Engineer: The target is a bacterial phasin family protein. Its largely helical site mixes methionines and other greasy side chains with lysines and an arginine, so a binder has to cover nonpolar surface while leaving charged groups access to water or a partner.

The target sequence is MATPNPSEAELAFNNEVLECASYYQISSSAIANMNAPQMQAVGDRLLNSSKQAVSLAQQYQSKEDVESKLSEIKEKQLASLPNSKSLGSLMGKYKVSCKTLLAAPQKRLDYWIMATM

The starting minibinder, of 90 residues, is MTKEEKYALMFKEIVKKSKKERKKELRKIAKKYSDEDLILMLDVLLKGVYDDGSPYQENYAEMFFTLFDASIEIAGISQETLSQAILDYF

Analyst: Every structure and outcome here is a computed prediction, untested by experiment. The binder meets the site mainly through helices 3, 4 and 5 and its terminal residue.

Engineer: Binder D88, on helix 5, grazes target K95 and K99. What does D88S do?

Analyst: Predicted binding is about the same, so the starting design remains the current lead. Serine stays marginal to both lysines, suggesting that the charge contributes little. Elsewhere, binder E80 gains a salt bridge with target R45.

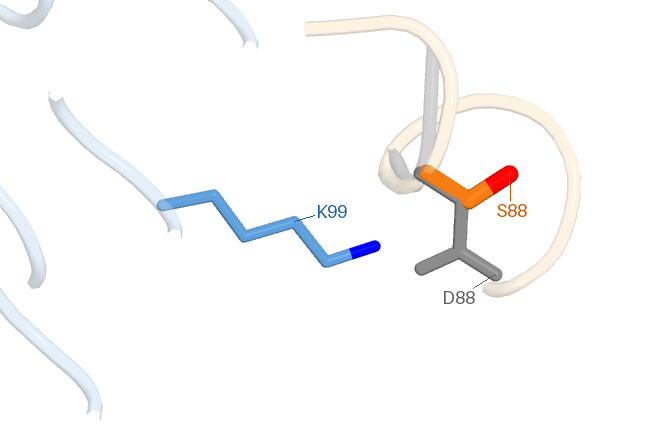
D88S beside target K99, with the old side chain gray, the new one orange and the target residue blue. These views use one predicted model apiece and draw its polar contacts as dashes; a bond that most other predictions lack is treated as absent in the text.

Engineer: How about Q57R, D69H and L87K together? Binder Q57 skims target K85 and S86, binder D69 skims target Q38, and binder L87 rests on target R45 and L46.

Analyst: Predicted binding is far weaker, and no reliable bound arrangement emerges. Replacing leucine with a positive charge beside an arginine could be responsible, but the substitutions cannot be separated.

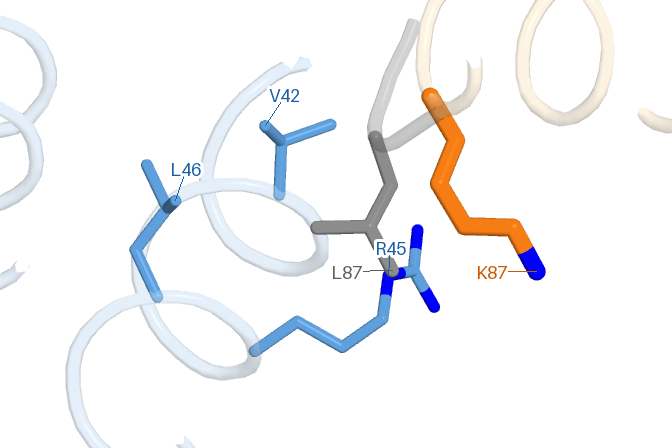
L87K with target V42, R45 and L46.

Engineer: On helix 4, binder F65 lies against target M34, A36 and M39. What happens with F65L?

Analyst: This variant is predicted to bind much more tightly and becomes the current lead. Leucine keeps those partners, while binder F68 gains contact with target M39. The smaller side chain may let its neighbors settle closer.

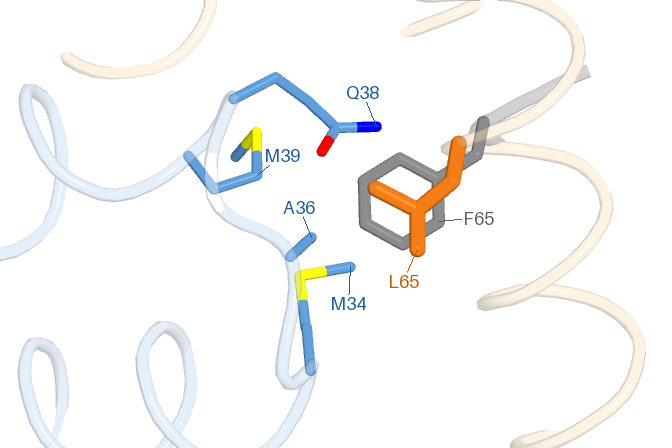
F65L with target M34, A36, Q38 and M39.

Engineer: Take L46V, F64E and F90Q. Binder L46 brushes target M34, and binder F64 covers target M34 and M39. The binder's terminal F90 nestles among target S27, I31, L46 and M91, its backbone hydrogen-bonded to target Y23.

Analyst: Predicted affinity is far lower, and the binder cannot be placed with confidence. Turning two aromatic residues polar probably removes important hydrophobic burial, though their individual shares are unknown.

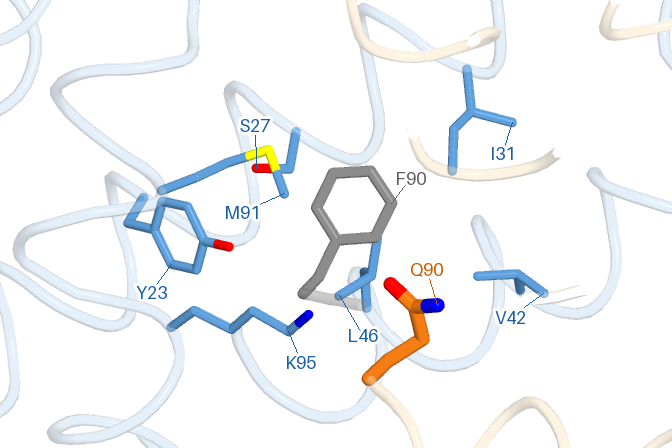
F90Q with target Y23, S27, I31, L46 and M91.

Engineer: Binder Q84, on helix 5, hydrogen-bonds to target R45. And Q84K?

Analyst: Predicted affinity hardly moves. Lysine only grazes the arginine, while binder L87 picks up target V42. The hydrogen bond seems dispensable, or the added packing offsets its loss.

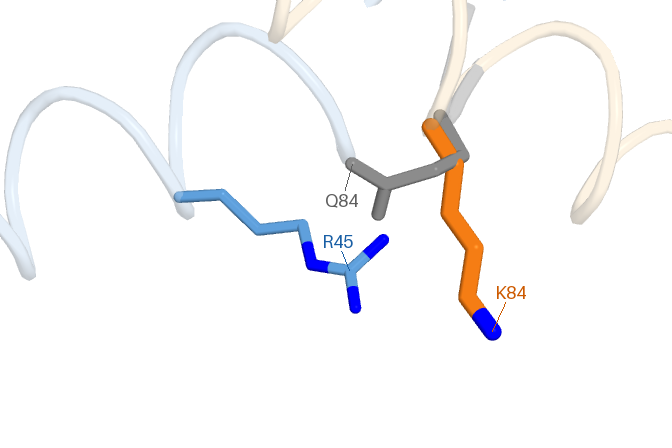
Q84K beside target R45.

Engineer: What about L87M, where the binder's leucine leans on target R45 and L46?

Analyst: It is predicted to bind more weakly, so leucine stays. Methionine touches the same residues, and the contacts do not explain the loss.

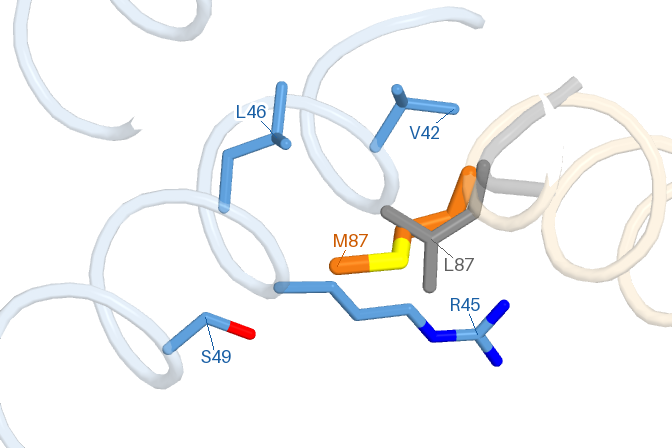
L87M with target V42, R45, L46 and S49.

Engineer: Next door, binder I86 sits against target M39 and V42. How does I86V fare?

Analyst: It is predicted to stabilize the complex and joins F65L in the current lead. Valine keeps only target V42. Binder Y50 and Q57 gain hydrogen bonds to the backbones of target A30 and K85, respectively, while binder L65 loses target M39 and binder F90 loses target M91. Removing a methyl group may let the binder reseat.

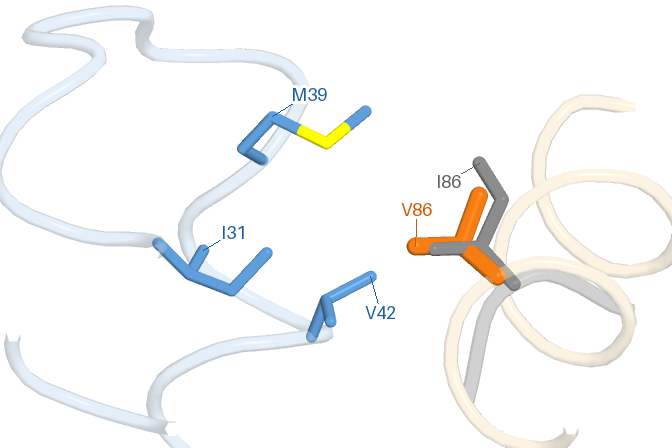
I86V with target I31, M39 and V42.

Engineer: Consider L65W, F68G and D88W. Binder L65 contacts target M34, A36 and Q38, binder F68 covers target Q38 and M39, and binder D88 just reaches target K95 and K99.

Analyst: The combination is predicted to destabilize the complex severely, leaving no dependable picture of the interface. Tryptophan may crowd position 65, while glycine removes a ring and tends to loosen helices. No single cause is isolated.

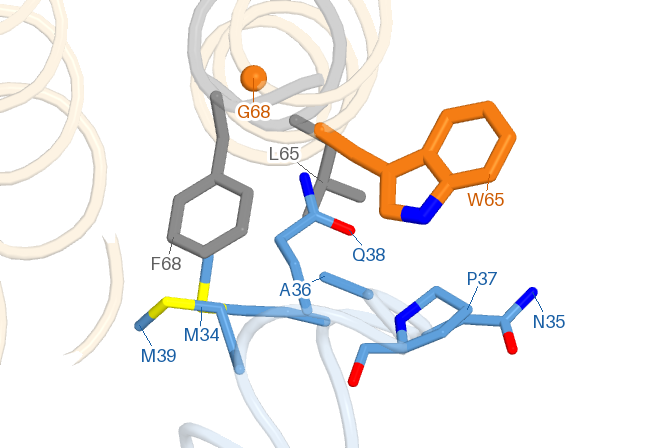
L65W and F68G with target M34, A36, Q38 and M39.

Engineer: And L46V, L65S and L87F? Binder L46 is at the fringe of target M34, binder L65 meets target M34, A36 and Q38, and binder L87 meets target R45 and L46.

Analyst: Predicted binding is much weaker. Phenylalanine keeps leucine's partners, but valine has no lasting contact and serine only brushes target A36 and Q38. Binder F68 loses target M39, and binder Q57 and Q79 lose hydrogen bonds to the target backbone. Poorer helix 4 packing is a plausible contributor.

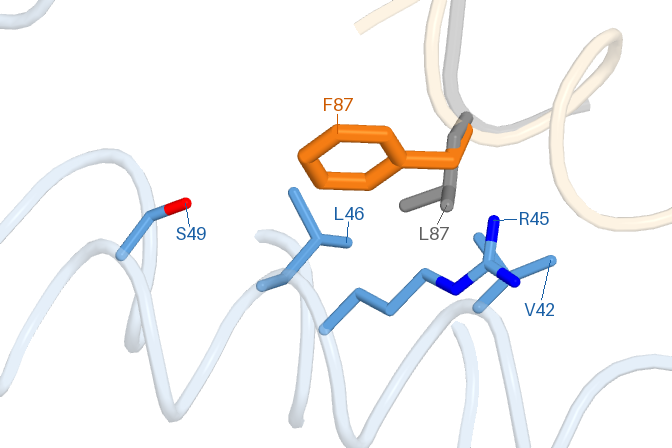
L87F with target V42, R45, L46 and S49.

Engineer: Binder F64 lies across target M34 and M39. What does F64W do alone?

Analyst: It is predicted to bind far more weakly. Tryptophan reaches both methionines, but binder Q57 loses its hydrogen bond to the target K85 backbone. The larger ring may displace helix 4, although the contacts hardly account for so large an effect.

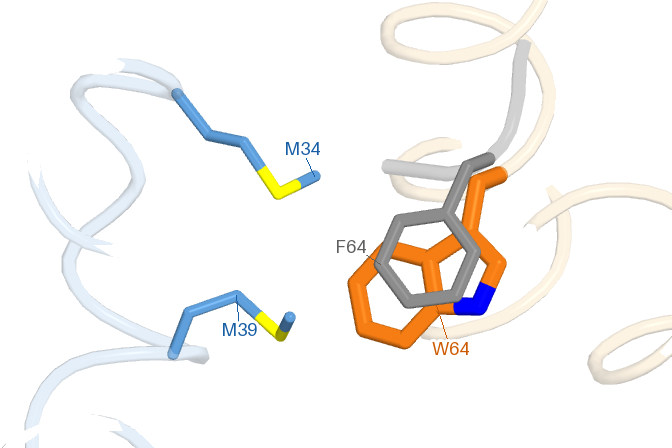
F64W with target M34 and M39.

Engineer: At the end of helix 5, binder Y89 touches target M91, and its backbone hydrogen-bonds to target K95. What about Y89F?

Analyst: Predicted binding is essentially unchanged, and the current lead stands. Both interactions persist, so the hydroxyl looks unnecessary. Binder Y50 also gains a backbone hydrogen bond with target G88.

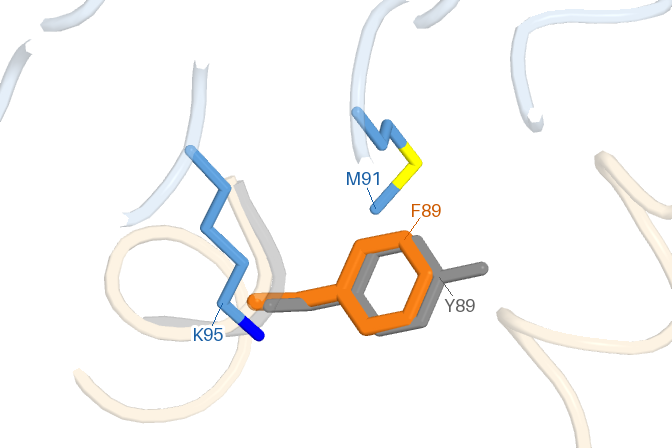
Y89F with target M91 and K95.

Engineer: Suppose that tyrosine changes through Y89V, along with D52H and E58A. Binder loop residue D52 contacts target P82 and S86, and binder E58 forms a salt bridge with target K85.

Analyst: Predicted affinity stays about level. Histidine retains only target P82, the salt bridge disappears, and valine scarcely reaches target M91 and K95. Binder Y50 loses its hydrogen bond to target A30, but it and binder F90 now contact target M91, perhaps compensating.

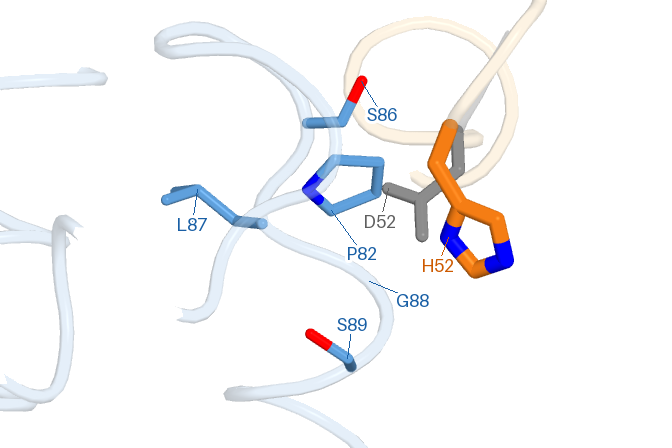
D52H with target P82, S86 and their neighbors.

Engineer: And Y89I alone, at that same contact with target M91 and K95?

Analyst: There is no appreciable change in predicted binding. Isoleucine keeps the backbone bond but leaves target M91 to binder Y50 and F90, and the former again loses its bond to target A30. A ring at position 89 appears optional.

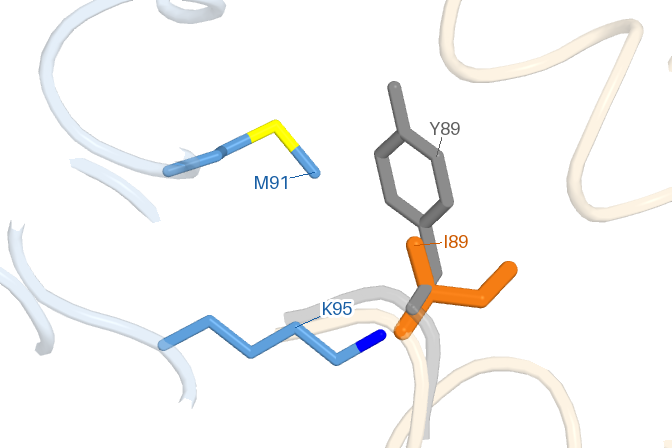
Y89I with target M91 and K95.

Engineer: What if Y89F comes with D51V and S83D? Binder D51, on helix 3, skims target S86, and binder S83, on helix 5, skims target Q38 and V42.

Analyst: Predicted binding is stronger, and all three enter the current lead. Valine packs against target G88 and M91, aspartate meets target V42, and phenylalanine keeps tyrosine's contacts. Binder Y50 gains a backbone bond with target G88, while binder D52 loses target S86. Since Y89F alone is neutral, the gain probably involves one or both of the others, perhaps through valine's nonpolar cover.

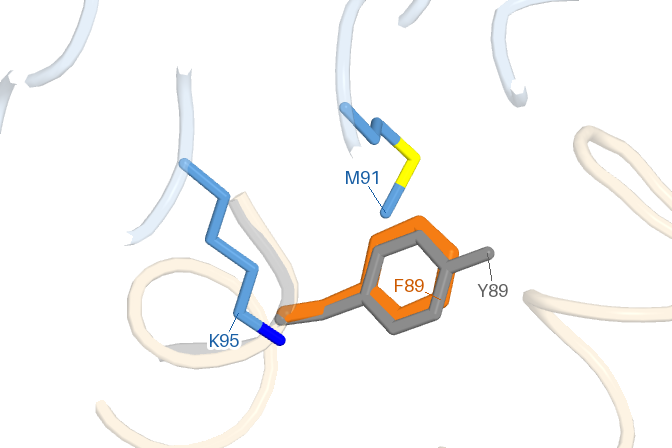
Y89F, within the combined variant, with target M91 and K95.

Engineer: Binder L87 now contacts target V42, R45 and L46. How does L87M behave here?

Analyst: Predicted affinity is about the same, as are the partners. The earlier penalty therefore seems to depend on the surrounding design.

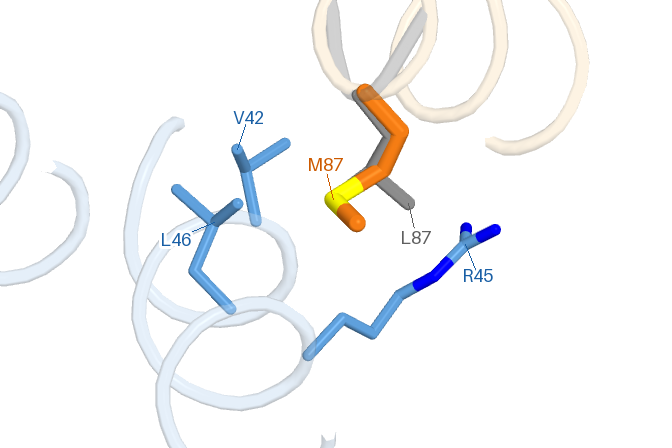
L87M with target V42, R45 and L46.

Engineer: And L87W, replacing that same leucine?

Analyst: It is predicted to bind about as tightly, so leucine remains. Tryptophan leaves target V42 but spans target Y24, R45, L46, S49 and K99, with a backbone bond to that lysine. Binder L65 also regains target M39. There appears to be room here, but little reward for filling it.

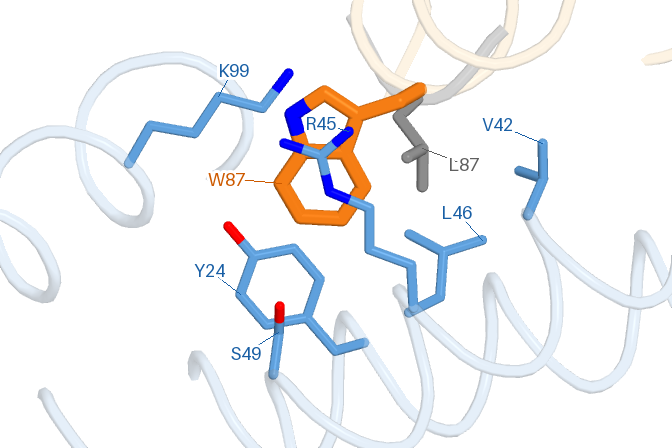
L87W with target Y24, V42, R45, L46, S49 and K99.

Engineer: Take L65F, D69L and F90W. Binder L65 touches target M34, A36 and Q38, binder D69 hydrogen-bonds to target Q38, and binder F90 sits among target S27, I31 and L46.

Analyst: Predicted affinity is much lower. Tryptophan adds target A30, L87 and M91, but position 65 loses target M34, and leucine replaces the hydrogen bond with packing. Binder Y50, V51 and F68 each lose an interaction. Undoing the favorable F65L probably contributes, so the tryptophan cannot be judged alone.

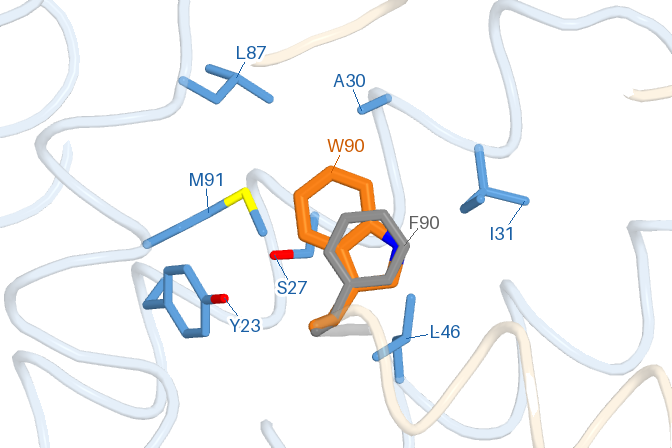
F90W with target S27, A30, I31, L46, L87 and M91.

Engineer: Binder G48, on helix 3, has no persistent contact with the target. What does G48K do?

Analyst: It leaves predicted binding much as it is. Lysine finds no steady partner either, which probably explains the indifference, although binder Y50 loses its backbone bond with target G88.

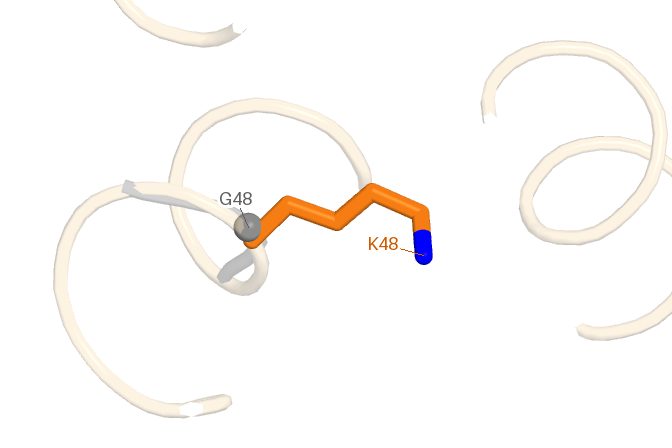
G48K, with no target residue near enough to be drawn.

Engineer: What about F64W, L87D and D88Y? Binder F64 covers target M34 and M39, binder L87 covers target V42, R45 and L46, and the backbone of binder D88 bonds to target K95.

Analyst: Together they are predicted to destabilize the complex greatly. Aspartate forms a salt bridge with target R45 and a backbone bond to target K99, but abandons target V42 and L46. Tryptophan loses target M34, and tyrosine only grazes the lysines. Binder D52 and D83 gain contacts while binder Y50 loses several. F64W is damaging alone and may suffice to explain this.

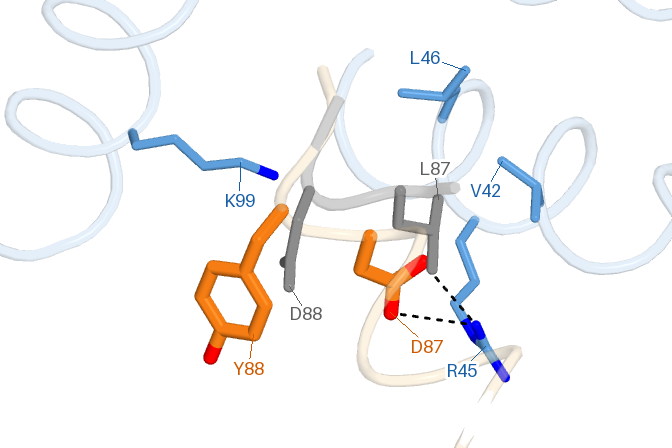
L87D and D88Y with target V42, R45, L46 and K99.

Engineer: Which design comes out best overall?

Analyst: The one carrying D51V, F65L, S83D, I86V and Y89F, which is predicted to bind far more tightly than the start, with a confidently modelled interface.

Its sequence is MTKEEKYALMFKEIVKKSKKERKKELRKIAKKYSDEDLILMLDVLLKGVYVDGSPYQENYAEMFLTLFDASIEIAGISQETLDQAVLDFF

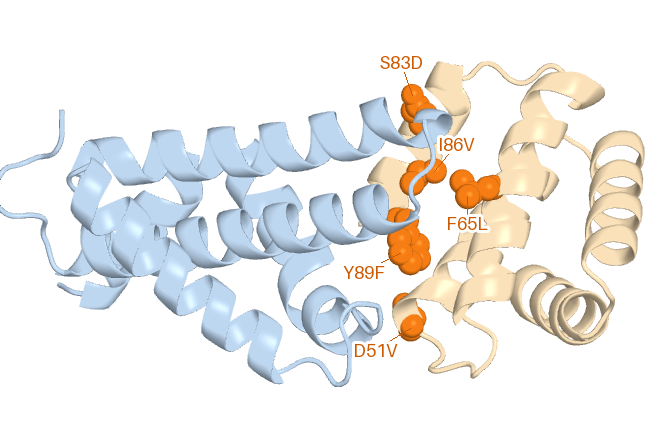
The final complex, with the target pale blue, the binder pale orange and side chains that differ from the start as orange spheres.

Engineer: So what does this target want from a binder?

Analyst: The predictions favor carefully sized hydrophobic side chains. On helix 4, binder F64, L65 and F68 cover the target stretch from M34 to M39, with phenylalanine preferred to tryptophan at 64 and leucine to phenylalanine at 65. On helix 5, valine is preferred to isoleucine at 86, against target V42. Leucine suffices at 87, along target R45 and L46, and binder F90 fills the space by target S27 and I31, though its contribution is never isolated. On helix 3, binder Y50 combines packing with hydrogen bonds to the target backbone, and binder V51 covers target G88 and M91.

Binder positions 48, 84, 88 and 89 tolerate the single substitutions examined. The predictions disfavor extra bulk at 64 and 65, and combinations that put polar or charged residues at 64, 65, 87 or 90. An added salt bridge or a wider spread of contacts does not by itself mean higher predicted affinity.